A lysine on one helix of this bacterial anti-sigma factor antagonist marked the edge of the binding site, where it met acidic side chains of a 93-residue minibinder. Beside it lay a largely nonpolar surface, covered by the binder's third and fourth helices.

The target sequence: MAEELGYREEHTGGSVDIYLAGELDIYSSEGFKEKLYNTADTTDVDLKIHCDNLRYIDSTGLGIFVGALKRVKGKNKNIILINLKDNLKKLFIITGLDKVFIIEE

The starting binder: SSYYSEGTKLRIVRILRRVPESTRRFARRLIRRILREMGARVSPELLAELARAAEVALQDLVEALKGRPDRELVARLDDIDQFLRDLIDLRLQ

All structures and binding outcomes here were computed, and none came from an assay. Each step made one substitution in the parent sequence, meaning the best design up to that point, and only a variant that ranked higher replaced it.

The first step was R76F, in the binder's fourth helix, where Arg76 lay against Ile26 in a target loop. The variant ranked far lower, and it could not be placed reliably on the target. A phenyl ring might seem a natural partner for isoleucine, but this spot may need the flexibility or polar tip of arginine.

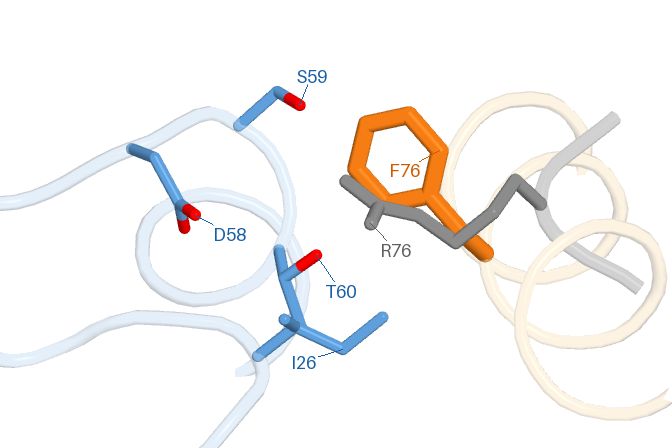
R76F is shown with the old side chain in gray, the new one in orange, and target residues Ile26, Asp58, Ser59 and Thr60 in blue. Dashes in these pictures mark polar contacts in a single prediction; a bond that most other predictions lack is treated as absent in the text.

D86E lengthened the binder's Asp86, which touched the target's Val66 and formed a salt bridge with Lys70, the lysine at the site's edge. Computed binding went down sharply, leaving no trustworthy model of the complex. Since the charge was preserved, the extra methylene probably put the carboxylate in the wrong place or crowded its neighbors.

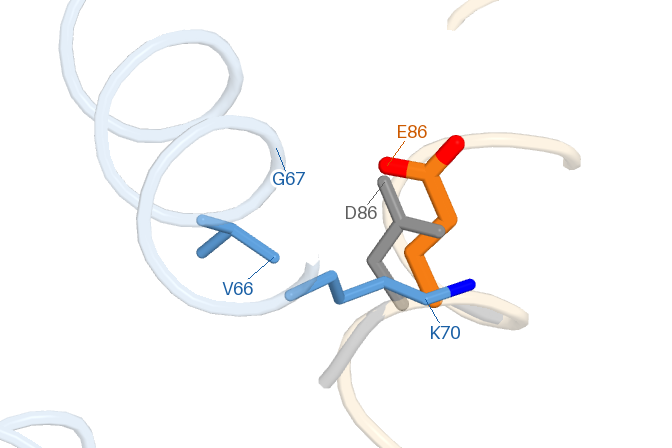
D86E appears beside the target's Val66, Gly67 and Lys70.

On the binder's third helix, A53Q replaced the methyl group that Ala53 rested on the target's Thr95. The predicted effect was strongly negative. No dependable pose emerged, though a plausible reading is that the helices approach too closely here to admit glutamine.

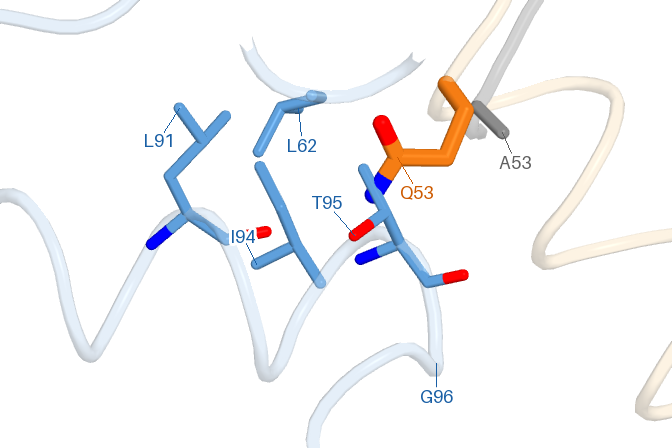
A53Q is drawn with target residues including Ile94, Thr95 and Gly96.

The binder's Arg91 leaned against the target's Lys99, bringing like charges together, and R91Q made that binder position neutral. This was expected to hurt badly, and the binding geometry became uncertain. The packing of the long arginine side chain may have been worth more than any repulsion cost.

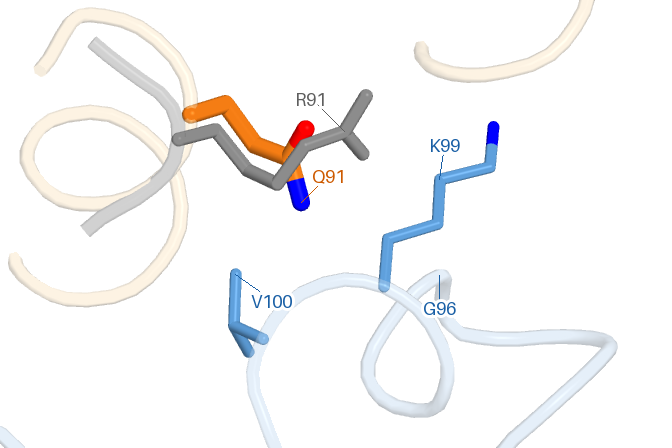
R91Q sits near Gly96, Lys99 and Val100 of the target.

Next came L90Y, near the end of the fourth helix, where the binder's Leu90 nestled among the target's Val66, Leu69 and Lys70. It ranked far below the parent sequence and had no convincing placement. Tyrosine is longer, flatter and more polar than leucine, and probably suited this aliphatic surface poorly.

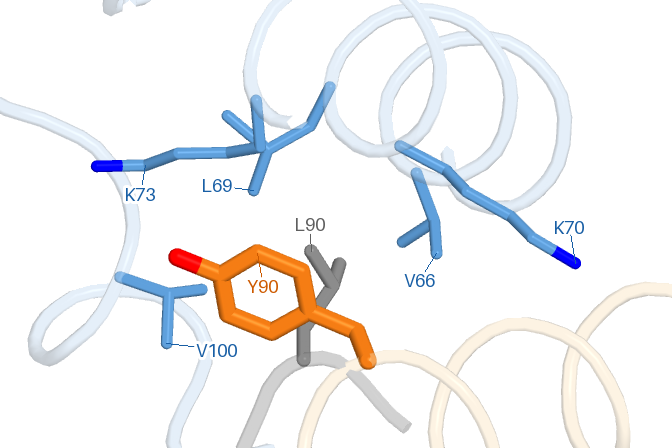
The target's Val66, Leu69, Lys70, Lys73 and Val100 surround L90Y.

F83V exchanged the binder's Phe83, whose ring covered the target's Leu62, Gly63 and Val66, for a smaller hydrophobic residue. Computed binding fell steeply, and the new contacts could not be read with confidence. A glycine leaves an open patch on a helix that a broad ring can fill, and valine likely could not reach it.

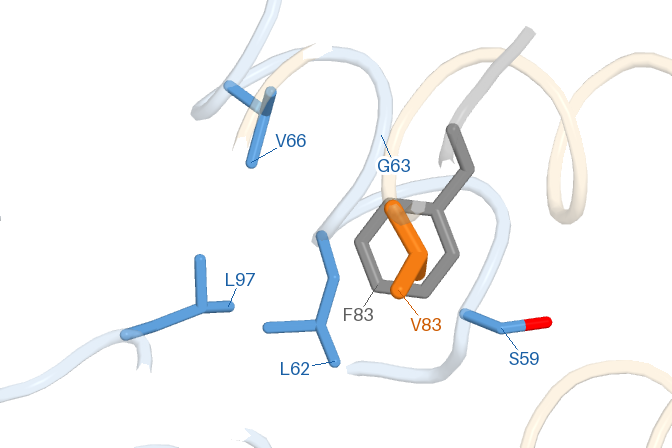
F83V faces target residues including Leu62, Gly63 and Val66.

D60H altered the third helix. The binder's Asp60 hydrogen-bonded to the side chain and backbone of the target's Ser59, while pressing against the similarly charged Asp58 next to it. The variant ranked higher and became the parent sequence. His60 kept the backbone hydrogen bond and the packing against both residues, gave up the bond to the serine side chain, and reached the target's Leu91. Elsewhere, the binder's Val56 lost touch with that leucine, as did its Leu90 with the target's Val66. Relief of charge repulsion, together with the new nonpolar contact, probably outweighed these losses.

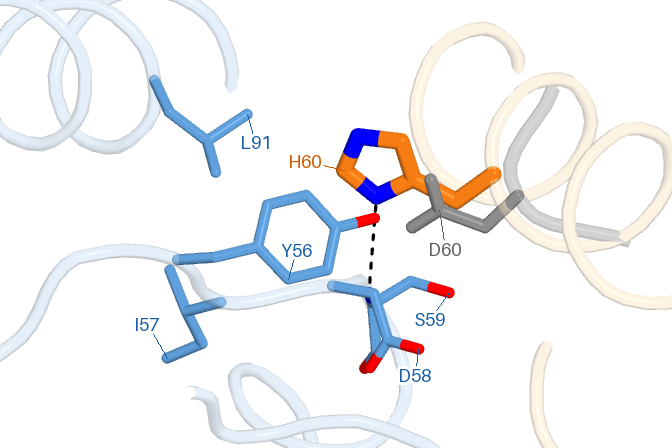
D60H is shown with the target's Tyr56, Ile57, Asp58, Ser59 and Leu91.

With His60 in place, D89E extended the binder's Asp89, another salt-bridge partner of the target's Lys70. Computed binding was essentially unchanged, so the substitution was not kept. Glu89 maintained the bridge, and the backbone of the binder's Ala64 gained a hydrogen bond to the target's Tyr27. Position 89 seemed to have room for either acid, unlike position 86.

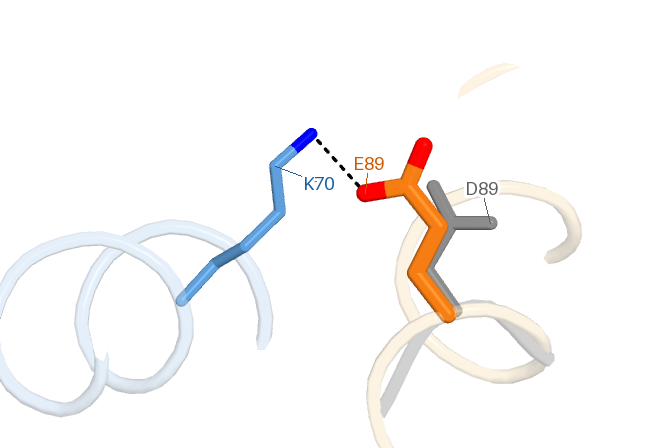
D89E is pictured opposite the target's Lys70.

H60M then put a flexible, nonpolar chain in place of the binder's His60, which touched the target's Asp58, Ser59 and Leu91. The predicted effect was positive, and Met60 was carried forward. It lost the hydrogen bond to the Ser59 backbone but retained the packing and extended it to the target's Leu62. The binder's Leu87 also settled against the target's Leu97. Reaching further into the leucine patch apparently mattered more than the hydrogen bond.

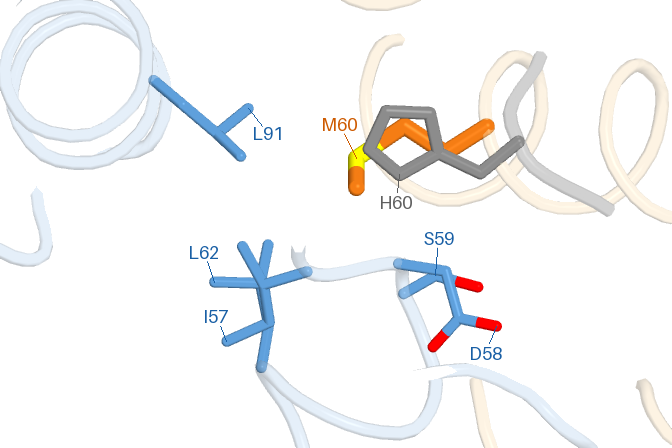
H60M lies among target residues Ile57, Asp58, Ser59, Leu62 and Leu91.

R91D reversed the charge of the binder's Arg91, which now lay along both Lys99 and Val100 of the target. The variant ranked far lower, with no reliable bound arrangement. An acid could in principle attract the lysine, but aspartate is short. As with glutamine, the loss of arginine's reach and packing was the likelier influence.

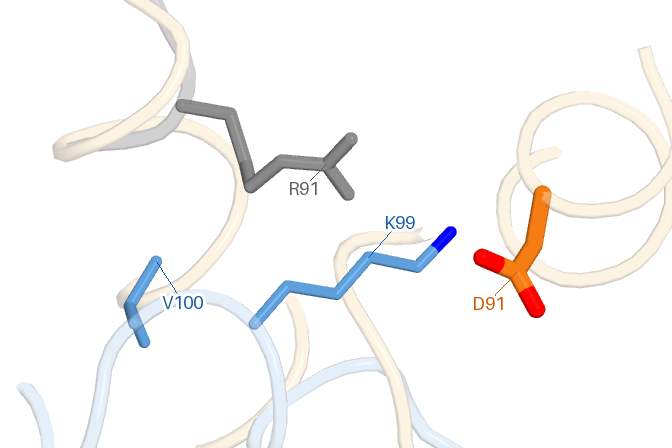
R91D is displayed with the target's Lys99 and Val100.

F83D placed an acid where the binder's Phe83 contacted the target's Leu62, Gly63, Val66 and, in this parent sequence, Leu97. It was expected to hurt severely, and the complex could not be modelled with confidence. Like valine, aspartate lacks the broad ring, and it would presumably add the cost of burying a charge against nonpolar groups.

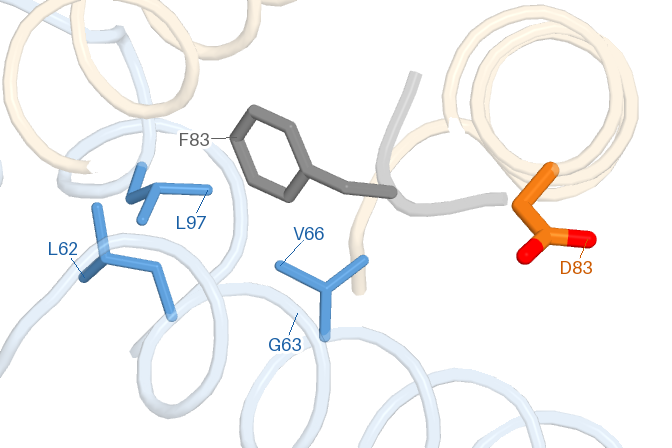
Leu62, Gly63, Val66 and Leu97 of the target frame F83D.

L90G removed the side chain of the binder's Leu90, by now resting on the target's Leu69, Lys70 and Lys73. Computed binding went far down, and no clear pose remained. Glycine offers nothing to pack against leucine or the hydrocarbon stems of the lysines, and it may also have loosened the end of the helix.

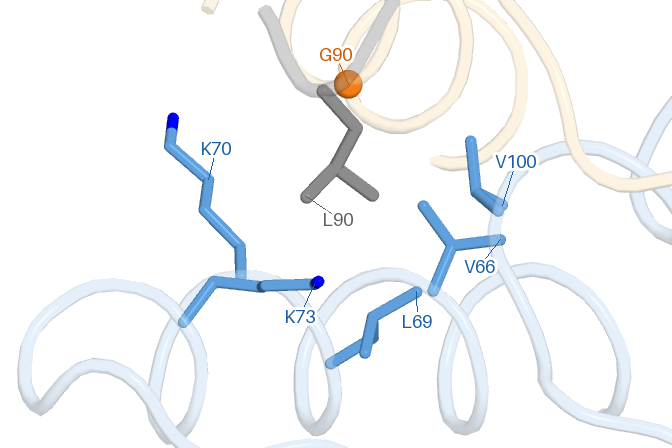
L90G is seen with target residues including Leu69, Lys70 and Lys73.

In the next step, R76L, leucine replaced the binder's Arg76, which still touched the target's Ile26 and here also hydrogen-bonded to its Thr60. The predicted effect was large and negative, with the binder's placement left in doubt. Both an aromatic and an aliphatic replacement had now fared poorly, suggesting that hydrophobic contact alone could not stand in for a long chain with a charged end.

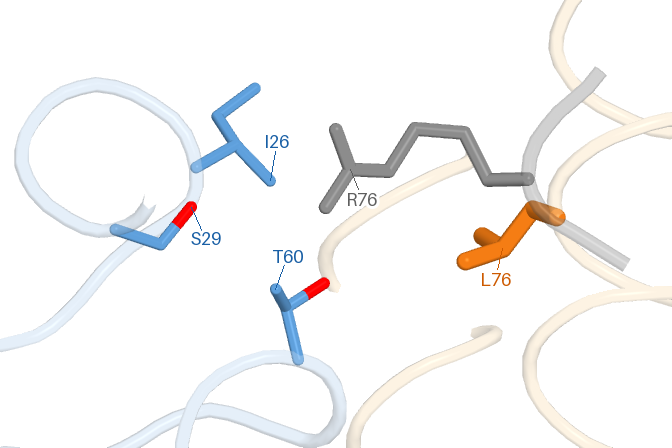
R76L appears with the target's Ile26, Ser29 and Thr60.

A53L added hydrophobic bulk where the binder's Ala53 met the target's Thr95. This variant ranked much lower and gave no credible structure of the complex. Nonpolar leucine shared the fate of polar glutamine, which pointed to size as the likely problem.

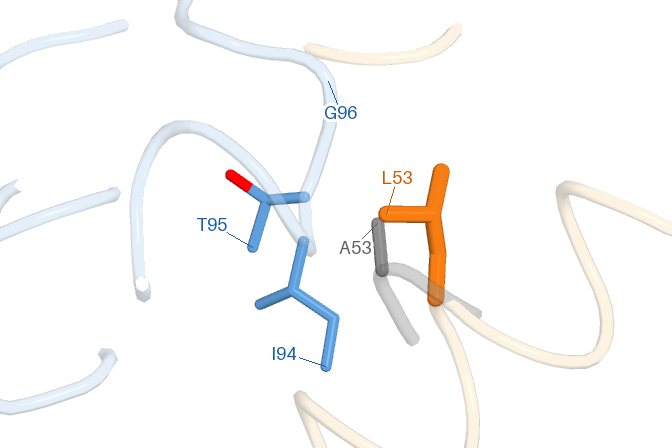
A53L is drawn next to Ile94, Thr95 and Gly96 of the target.

L90Q offered a polar side chain of roughly similar size where the binder's Leu90 touched the target's Leu69, Lys70 and Lys73. Computed binding dropped a long way, and the pose was too uncertain to interpret. Taken with tyrosine and glycine, the result suggested a need for both the shape and the nonpolar character of leucine.

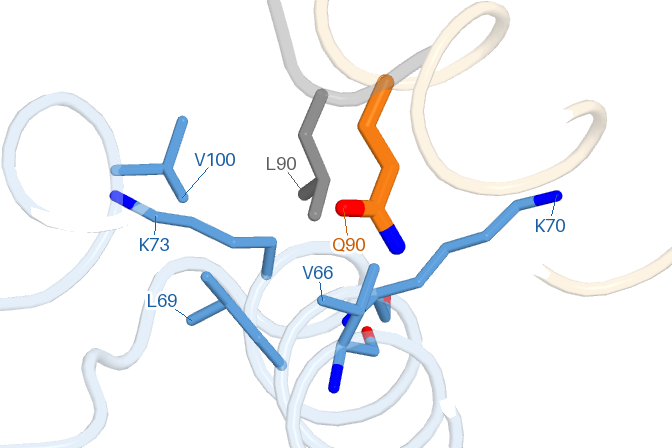
L90Q is shown against the target's Val66, Leu69, Lys70, Lys73 and Val100.

V19S changed Val19, a binder loop residue with no consistent contact with the target. The substitution was expected to help, and it joined Met60 in the parent sequence. Ser19 made no lasting contact either. Meanwhile, the binder's Arg68 lost its hydrogen bond to the target's Tyr27, and its Phe83 lost contact with the target's Leu97. These contacts did not explain the gain.

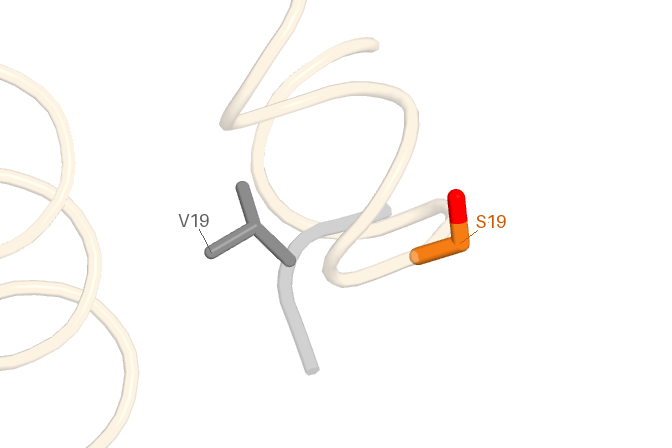
V19S is shown on the binder, with no target residue near enough to draw.

V56L enlarged the binder's Val56, which sat against the target's Ile94 and Thr95. The variant ranked lower. Leu56 touched the same residues, so the contacts offered no clear cause, although the compact valine may simply have fitted better between the helices.

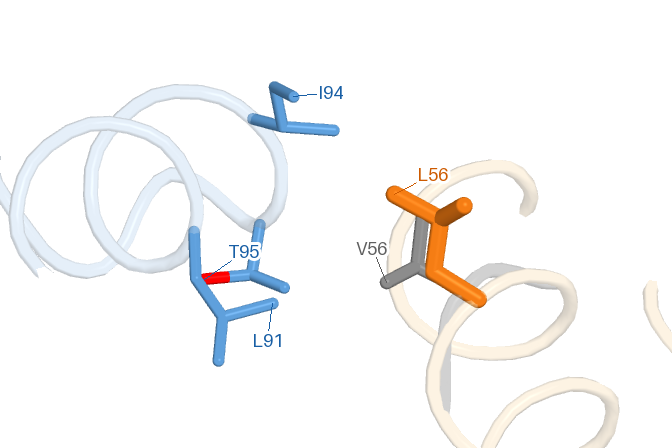
V56L lies beside the target's Leu91, Ile94 and Thr95.

A53Y put an aromatic ring at the contact between the binder's Ala53 and the target's Thr95. The predicted effect was heavily negative. Tyr53 did spread across the target's Ile94, Thr95 and Gly96, while the binder's Phe83 gained contact with the target's Leu97 and its Leu87 with the target's Val100. Touching more of the target was not enough, probably because tyrosine, like glutamine and leucine, was too large for a close fit here.

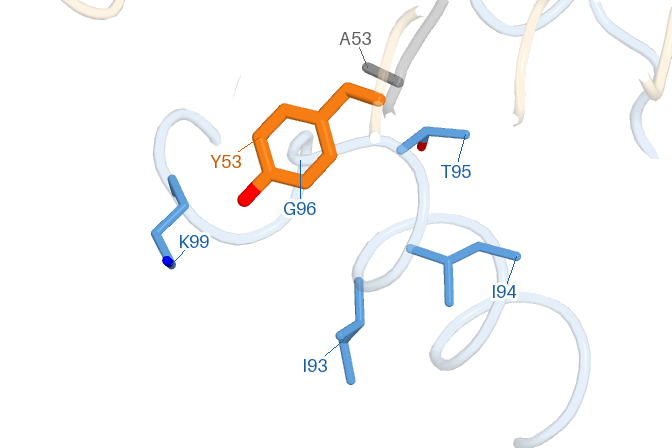
A53Y is pictured with target residues Ile93, Ile94, Thr95, Gly96 and Lys99.

The best design overall carried V19S/D60M relative to the start, with methionine arriving by way of histidine. It ranked far higher than the starting binder, and its interface was predicted with confidence.

The final sequence: SSYYSEGTKLRIVRILRRSPESTRRFARRLIRRILREMGARVSPELLAELARAAEVALQMLVEALKGRPDRELVARLDDIDQFLRDLIDLRLQ

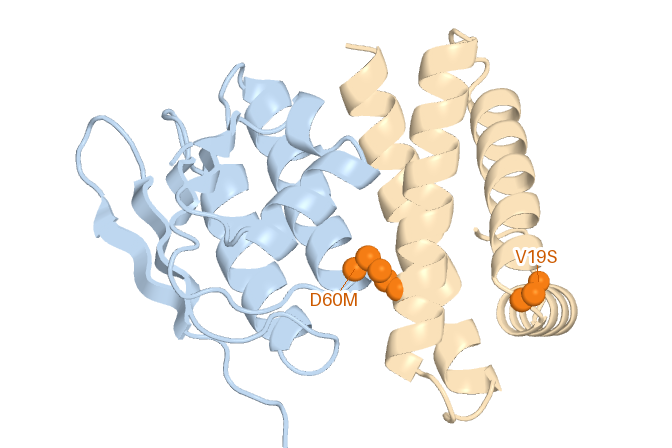
The whole final complex has the target in pale blue, the binder in pale orange, and the side chains that differ from the start as orange spheres.

Against this target, the predictions favored a closely fitted pair of helices. On the binder's third helix, that meant a small Ala53 and a compact Val56 over the target's Ile94 and Thr95. At binder position 60, they preferred an uncharged side chain beside the target's Asp58, with methionine the best of those tried, reaching the target's Leu62 and Leu91. Away from the interface, serine was preferred to valine at binder position 19, for reasons that stayed unclear.

On the fourth helix, they favored the ring of Phe83 over the target's Gly63 and the aliphatic Leu90 against its Leu69. The target's Lys70 was met by acids, a short aspartate at binder position 86 and either aspartate or glutamate at 89. Long arginines were preferred at binder positions 76 and 91, even with the target's Lys99 close to the latter. The changes to avoid in the binder, by these predictions, were added bulk at 53 or 56, an acid at 60, a longer acid at 86, a small or charged residue at 83, a tiny, polar or aromatic one at 90, and hydrophobic residues at 76 or shorter polar ones at 91.